The target is a bacterial polymerase beta nucleotidyltransferase domain-containing protein.

Target sequence: MKGSQAKILEKSRPQTSVLDYSREELVALLREKLAAHPDVVQAFLHGSVAGGRAGAWSDLDLIIVARTAEPFIERARAFFNILEIGIPADILVYTPDEFAAMRALTTGFWKGFRENHIQLV

Starting binder sequence: MSSSSLSESEEILELLRMYQAIKIFSRFIYRLARRLGLSPDEVKEMLNAAYDFIRNFSPDEFEKIMRKLQ

All structures here are models, and the effects on binding are estimates from them that no experiment has tested.

## Trial 1: position 18

What does M18->Y do to the starting binder, our first reference? It is predicted to be neutral. Methionine and tyrosine both rest against the target's I73 from the binder's first helix, so the ring seems to add little. The reference stays.

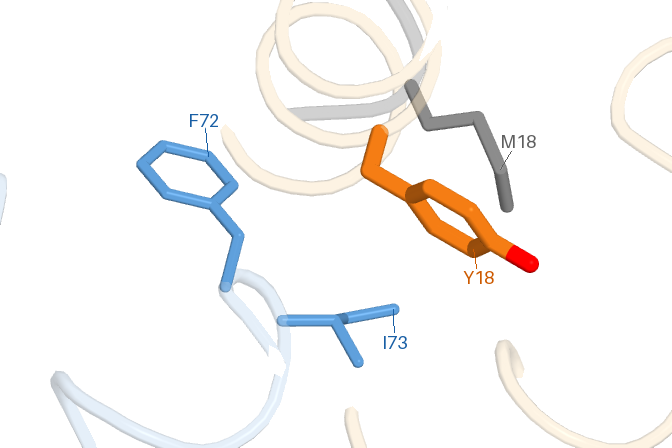
M18->Y beside target F72 and I73, with the old side chain gray, the new one orange and target residues blue. Throughout, dashed lines are the polar contacts of just the one model drawn; the text follows the consensus of the predictions, so the two can differ.

## Trial 2: positions 44 and 52

How does K44->Y/D52->Q in the second helix fare? The prediction is strongly deleterious, and the pair is dropped. Binder K44 lay against target F80 and L83 and formed a salt bridge with E84, while binder D52 paired with R77. Neither replacement can be placed reliably, perhaps because both charge pairs are gone.

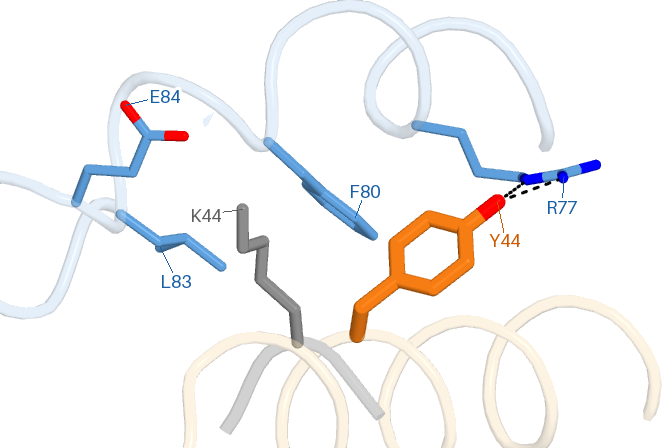
K44->Y near target R77, F80, L83 and E84.

## Trial 3: positions 44 and 48

What about K44->T/N48->L? This is also predicted to be highly deleterious, so the reference stands. Threonine has no charge to offer target E84, and leucine cannot make the side-chain hydrogen bond that binder N48 made with R77. Their placement is uncertain, and neither can be blamed alone.

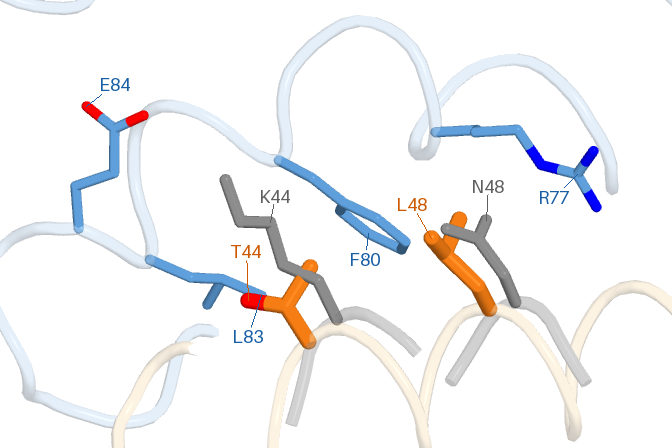
K44->T/N48->L with target R77, F80, L83 and E84.

## Trial 4: position 51

Does removing a hydroxyl with Y51->F matter? It is predicted to be deleterious and is not kept. Tyrosine packs against target R77 and F80, and phenylalanine touches these plus I73 and A76. The contacts do not explain the loss.

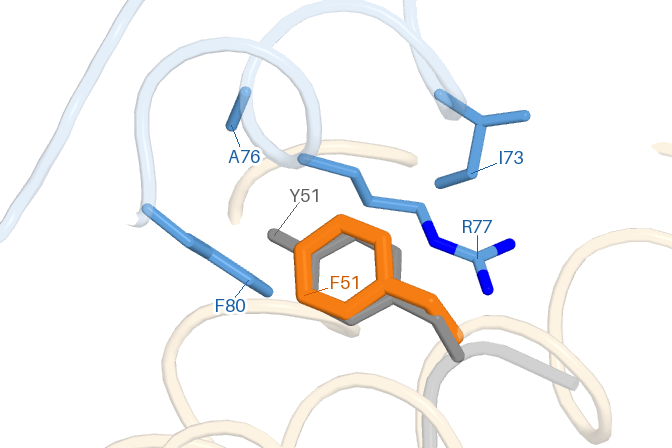
Y51->F among target I73, A76, R77 and F80.

## Trial 5: positions 19 and 55

What follows from Y19->G/R55->K? The pair is predicted to be beneficial and becomes the reference. Binder Y19 packed on target F72 and L92 and hydrogen-bonded to the I91 backbone, whereas glycine only grazes the surface. Lysine keeps arginine's salt bridge to target E74 and adds contact with I73.

Binder I12 also shifts from target E98 and M102 to A101 and L105. Removing the ring may let the first helix settle differently, though the two mutations are not tested apart.

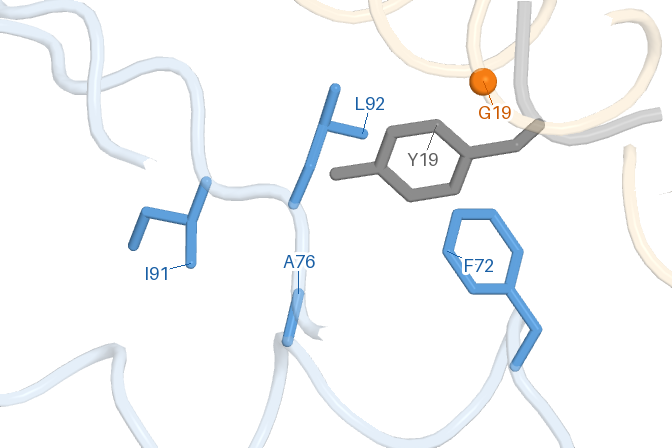
Y19->G facing target F72, A76, I91 and L92.

## Trial 6: positions 12 and 30

Where does I12->F/Y30->M lead? To a deleterious prediction, leaving the reference unchanged. Phenylalanine adds target M102 to the contacts at position 12, but methionine gives up tyrosine's packing on L83 and its hydrogen bond to the A89 backbone. Those losses may outweigh the gain.

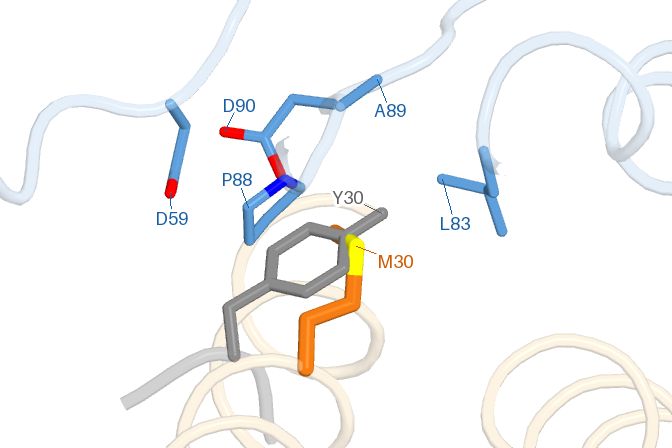
Y30->M near target D59, L83, P88, A89 and D90.

## Trial 7: position 16

What happens when L16->D replaces a hydrocarbon with an acid? The mutation is predicted to be beneficial and is carried forward. Aspartate still touches target M102 and L105 and now hydrogen-bonds to W110. A tryptophan's ring NH can donate to a carboxylate, which plausibly explains the gain. Binder L15 and Q20 also reach target Y94 and F109 respectively, although binder R34 loses its salt bridge to D59.

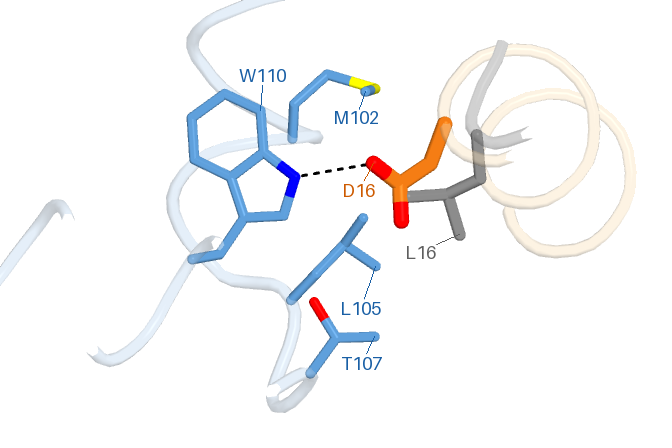
L16->D beside target M102, L105, T107 and W110.

## Trial 8: positions 16 and 48

How does D16->E/N48->H compare? It is predicted to be neutral, and the reference stays. Glutamate keeps the hydrogen bond to target W110 and adds one to T107. Histidine, like asparagine, bonds to target R77 and leans on F80, so both sites retain their chemistry.

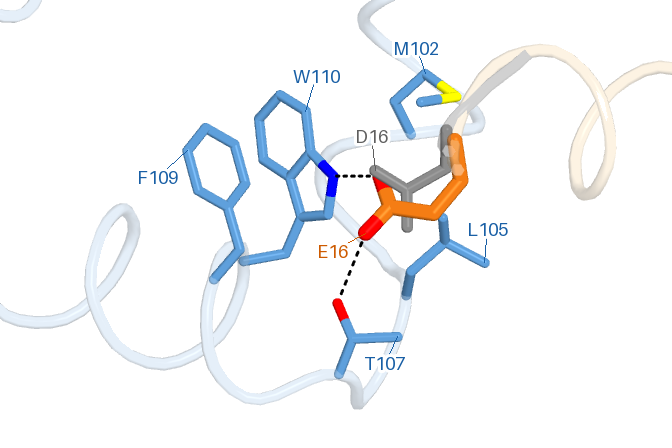
D16->E with target M102, L105, T107, F109 and W110.

## Trial 9: positions 47 and 51

What is the effect of L47->W/Y51->D? A large deleterious effect is predicted, and the pair is discarded. Tryptophan touches target F80, as leucine did. Aspartate pairs with target R77 but abandons the ring's packing on A76 and F80, while binder D52 loses its own bridge to R77. The new charge pair seems a poor trade.

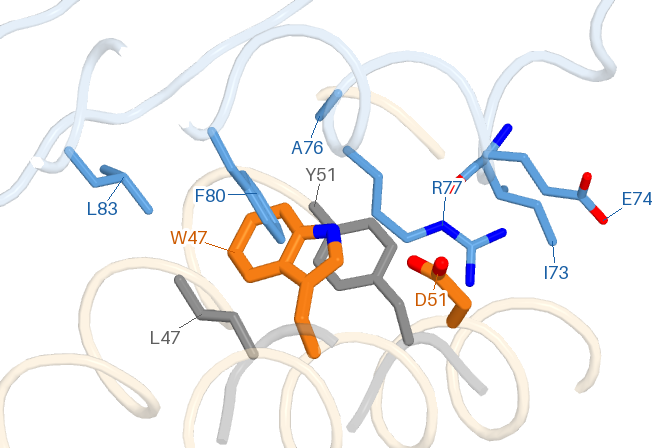
L47->W/Y51->D against target I73, E74, A76, R77, F80 and L83.

## Trial 10: positions 54 and 55

What comes of I54->V/K55->N? The pair is predicted to be deleterious and is set aside. Valine loses isoleucine's steady contact with target I73. Asparagine touches I73 and hydrogen-bonds to E74, but lacks lysine's positive charge, which may matter beside that acid.

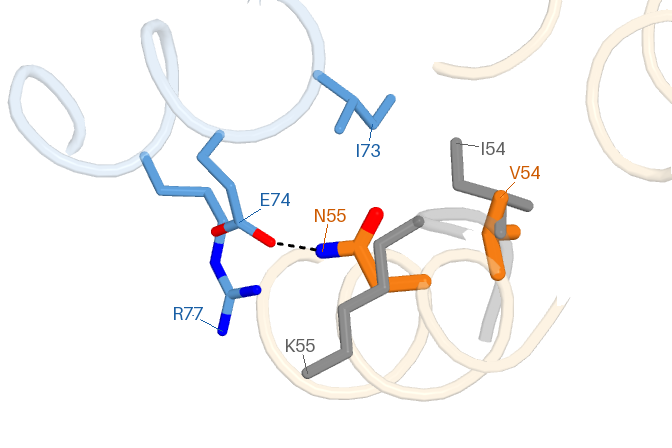
I54->V/K55->N near target I73, E74 and R77.

## Trial 11: positions 22 and 55

How is I22->V/K55->F received? The models rate it strongly deleterious, so the reference holds. Binder I22 packed against target F72, I73 and L92, a hydrophobic patch that the shorter valine scarcely reaches. Phenylalanine contacts I73 and E74 but removes the charge at position 55. Either change could be responsible.

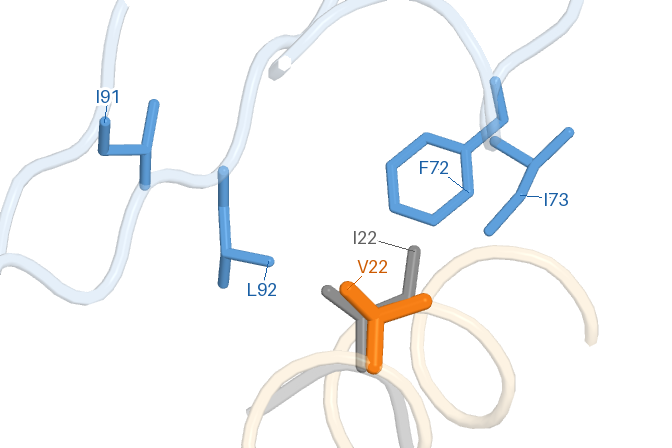
I22->V facing target F72, I73, I91 and L92.

## Trial 12: positions 18, 23 and 30

What does M18->Y/K23->I/Y30->F achieve? It is predicted to be beneficial and becomes the reference. Y18 touches target I73 as well as F72. I23 gives up salt bridges to target D61 and D90 but stays on L92 and F109, which suit a nonpolar side chain. F30 keeps its packing without the bond to target A89, and binder S26 gains a hydrogen bond to D90. The credit cannot be divided.

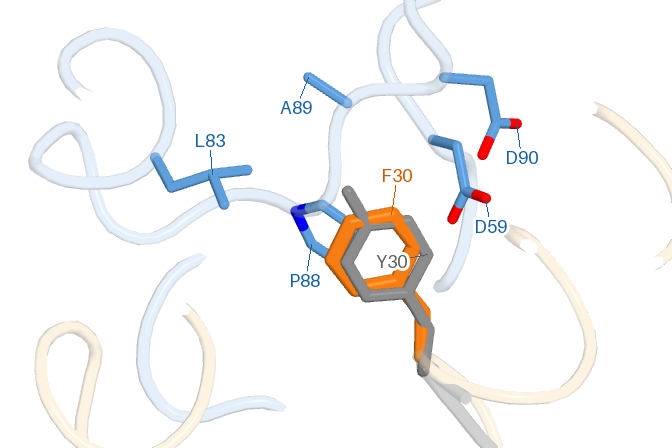
Y30->F near target D59, L83, P88, A89 and D90.

## Trial 13: positions 30 and 47

What results from F30->Y/L47->Y? The predicted effect is deleterious, and neither is kept. Y30 leaves target L83 and A89 for W57 without regaining its backbone bond. Y47 now reaches L83 as well as F80, so it may crowd the other ring. Binder K55 also loses its bridge to target E74.

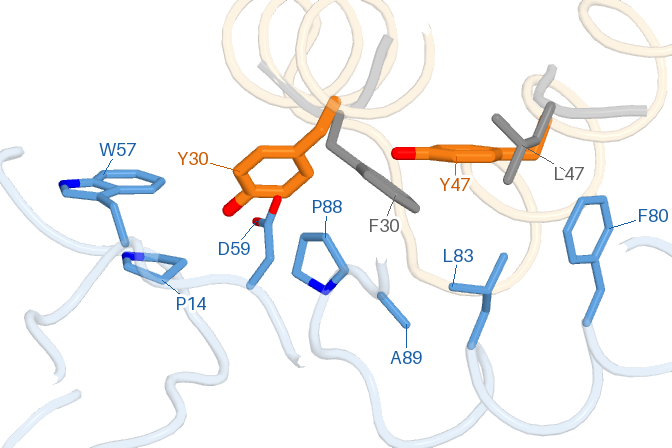
F30->Y/L47->Y with target W57, F80, L83, P88 and A89.

## Trial 14: positions 15, 44 and 51

How does L15->V/K44->N/Y51->W turn out? It is predicted to be deleterious, so the reference remains. Valine loses touch with target E98, and asparagine forfeits the E84 salt bridge while only brushing F80. Tryptophan hydrogen-bonds to the target's I73 backbone, but binder N48 no longer bonds to R77. The second helix appears less well anchored.

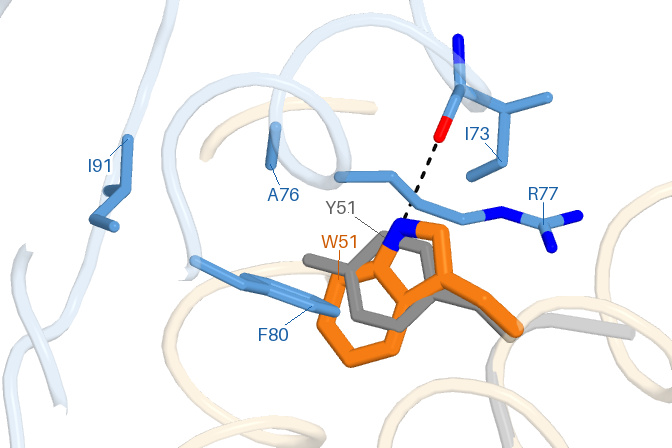
Y51->W among target I73, A76, R77, F80 and I91.

## Trial 15: positions 30 and 54

What does F30->H/I54->V bring? A beneficial effect is predicted, making this the new reference. Histidine packs less widely but stays on target P88 and restores a hydrogen bond to the A89 backbone. Valine again loses steady contact with target I73, which binder F62 now reaches from the third helix. Since I54->V appears here too, it need not have caused the loss in trial 10.

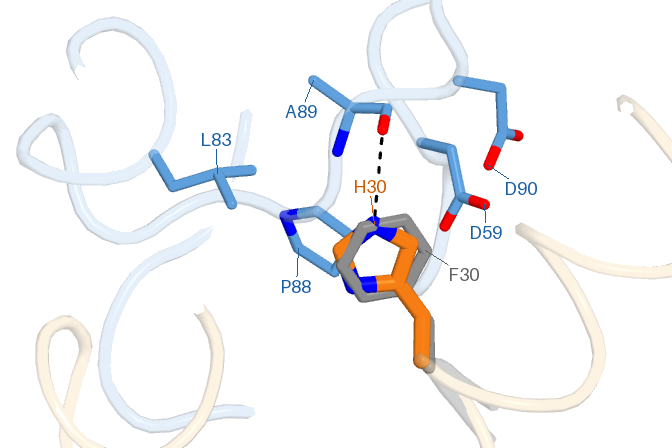
F30->H near target D59, L83, P88, A89 and D90.

## Trial 16: positions 16, 27 and 44

Do the like-for-like charges of D16->E/R27->K/K44->R make a difference? They are predicted to be neutral and are not adopted. Glutamate hydrogen-bonds to target T107 instead of W110. K27 keeps the salt bridges to target D61 and D90 and adds D59, while R44 preserves the bridge to E84. Charge may matter more than exact shape here.

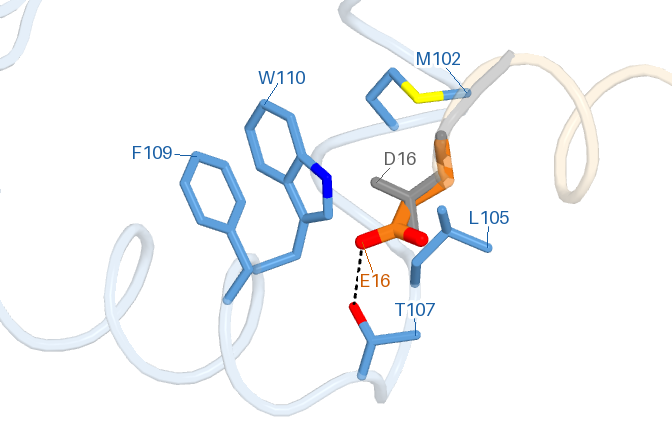
D16->E beside target M102, L105, T107, F109 and W110.

## Trial 17: position 26

What does S26->H change? The prediction is neutral, and serine stays. Histidine trades a hydrogen bond to target D90 for bonds to the A89 and I91 backbone, while binder K55 loses its bridge to E74. Gains and losses may cancel.

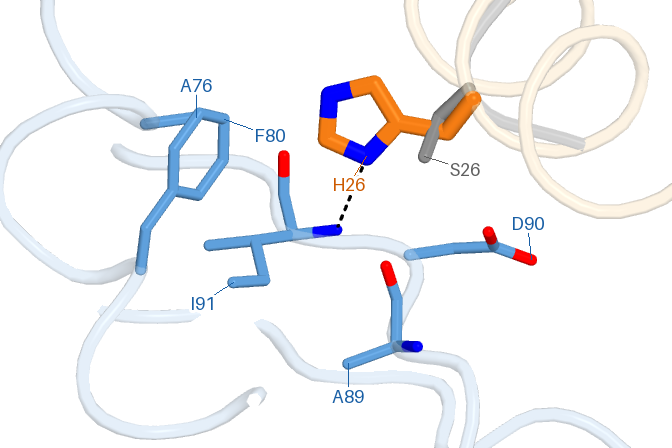
S26->H with target A76, F80, A89, D90 and I91.

## Trial 18: positions 15 and 34

And L15->A/R34->L? This pair is predicted to be neutral, so the reference is retained. Alanine gives up packing on target F72, Y94 and E98 and hardly reaches M102. Leucine stays on target W57 without arginine's hydrogen bond to its backbone. Binder R31 gains a salt bridge to D59, but the contacts do not fully explain this tolerance.

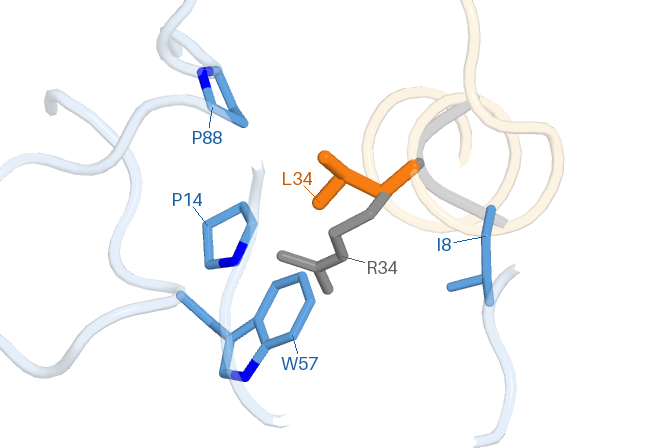
R34->L near target I8, P14, W57 and P88.

## What the target favors

The best design comes from trial 15 and carries L16->D/M18->Y/Y19->G/K23->I/Y30->H/I54->V/R55->K. It is predicted to bind far better than the start, with a confidently modeled interface.

Final binder sequence: MSSSSLSESEEILELDRYGQAIIIFSRFIHRLARRLGLSPDEVKEMLNAAYDFVKNFSPDEFEKIMRKLQ

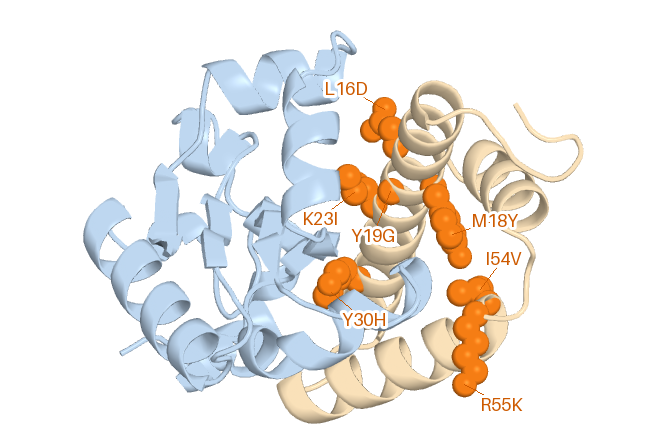
The final complex, with the target pale blue, the binder pale orange and side chains that differ from the start as orange spheres.

On the binder's first helix, the predictions favor nonpolar packing by I22 and I23 around target F72, I73, L92 and F109, with glycine at 19. They favor an acid at 16 near target W110, a base at 27 facing D61 and D90, and histidine at 30 bonding to the A89 backbone. Binder positions 15, 18, 26 and 34 appear more forgiving.

On the second helix, they favor leucine at 47 and tyrosine at 51 against target F80. Around these belong bases at 44 and 55 for target E84 and E74, and a hydrogen-bonding residue at 48 and an acid at 52 for R77.

The models argue against replacing binder Y51, removing the charge at 44 or 55, shortening I22 or enlarging L47. Only Y51 was tested alone, so the other warnings are inferences from combined mutations.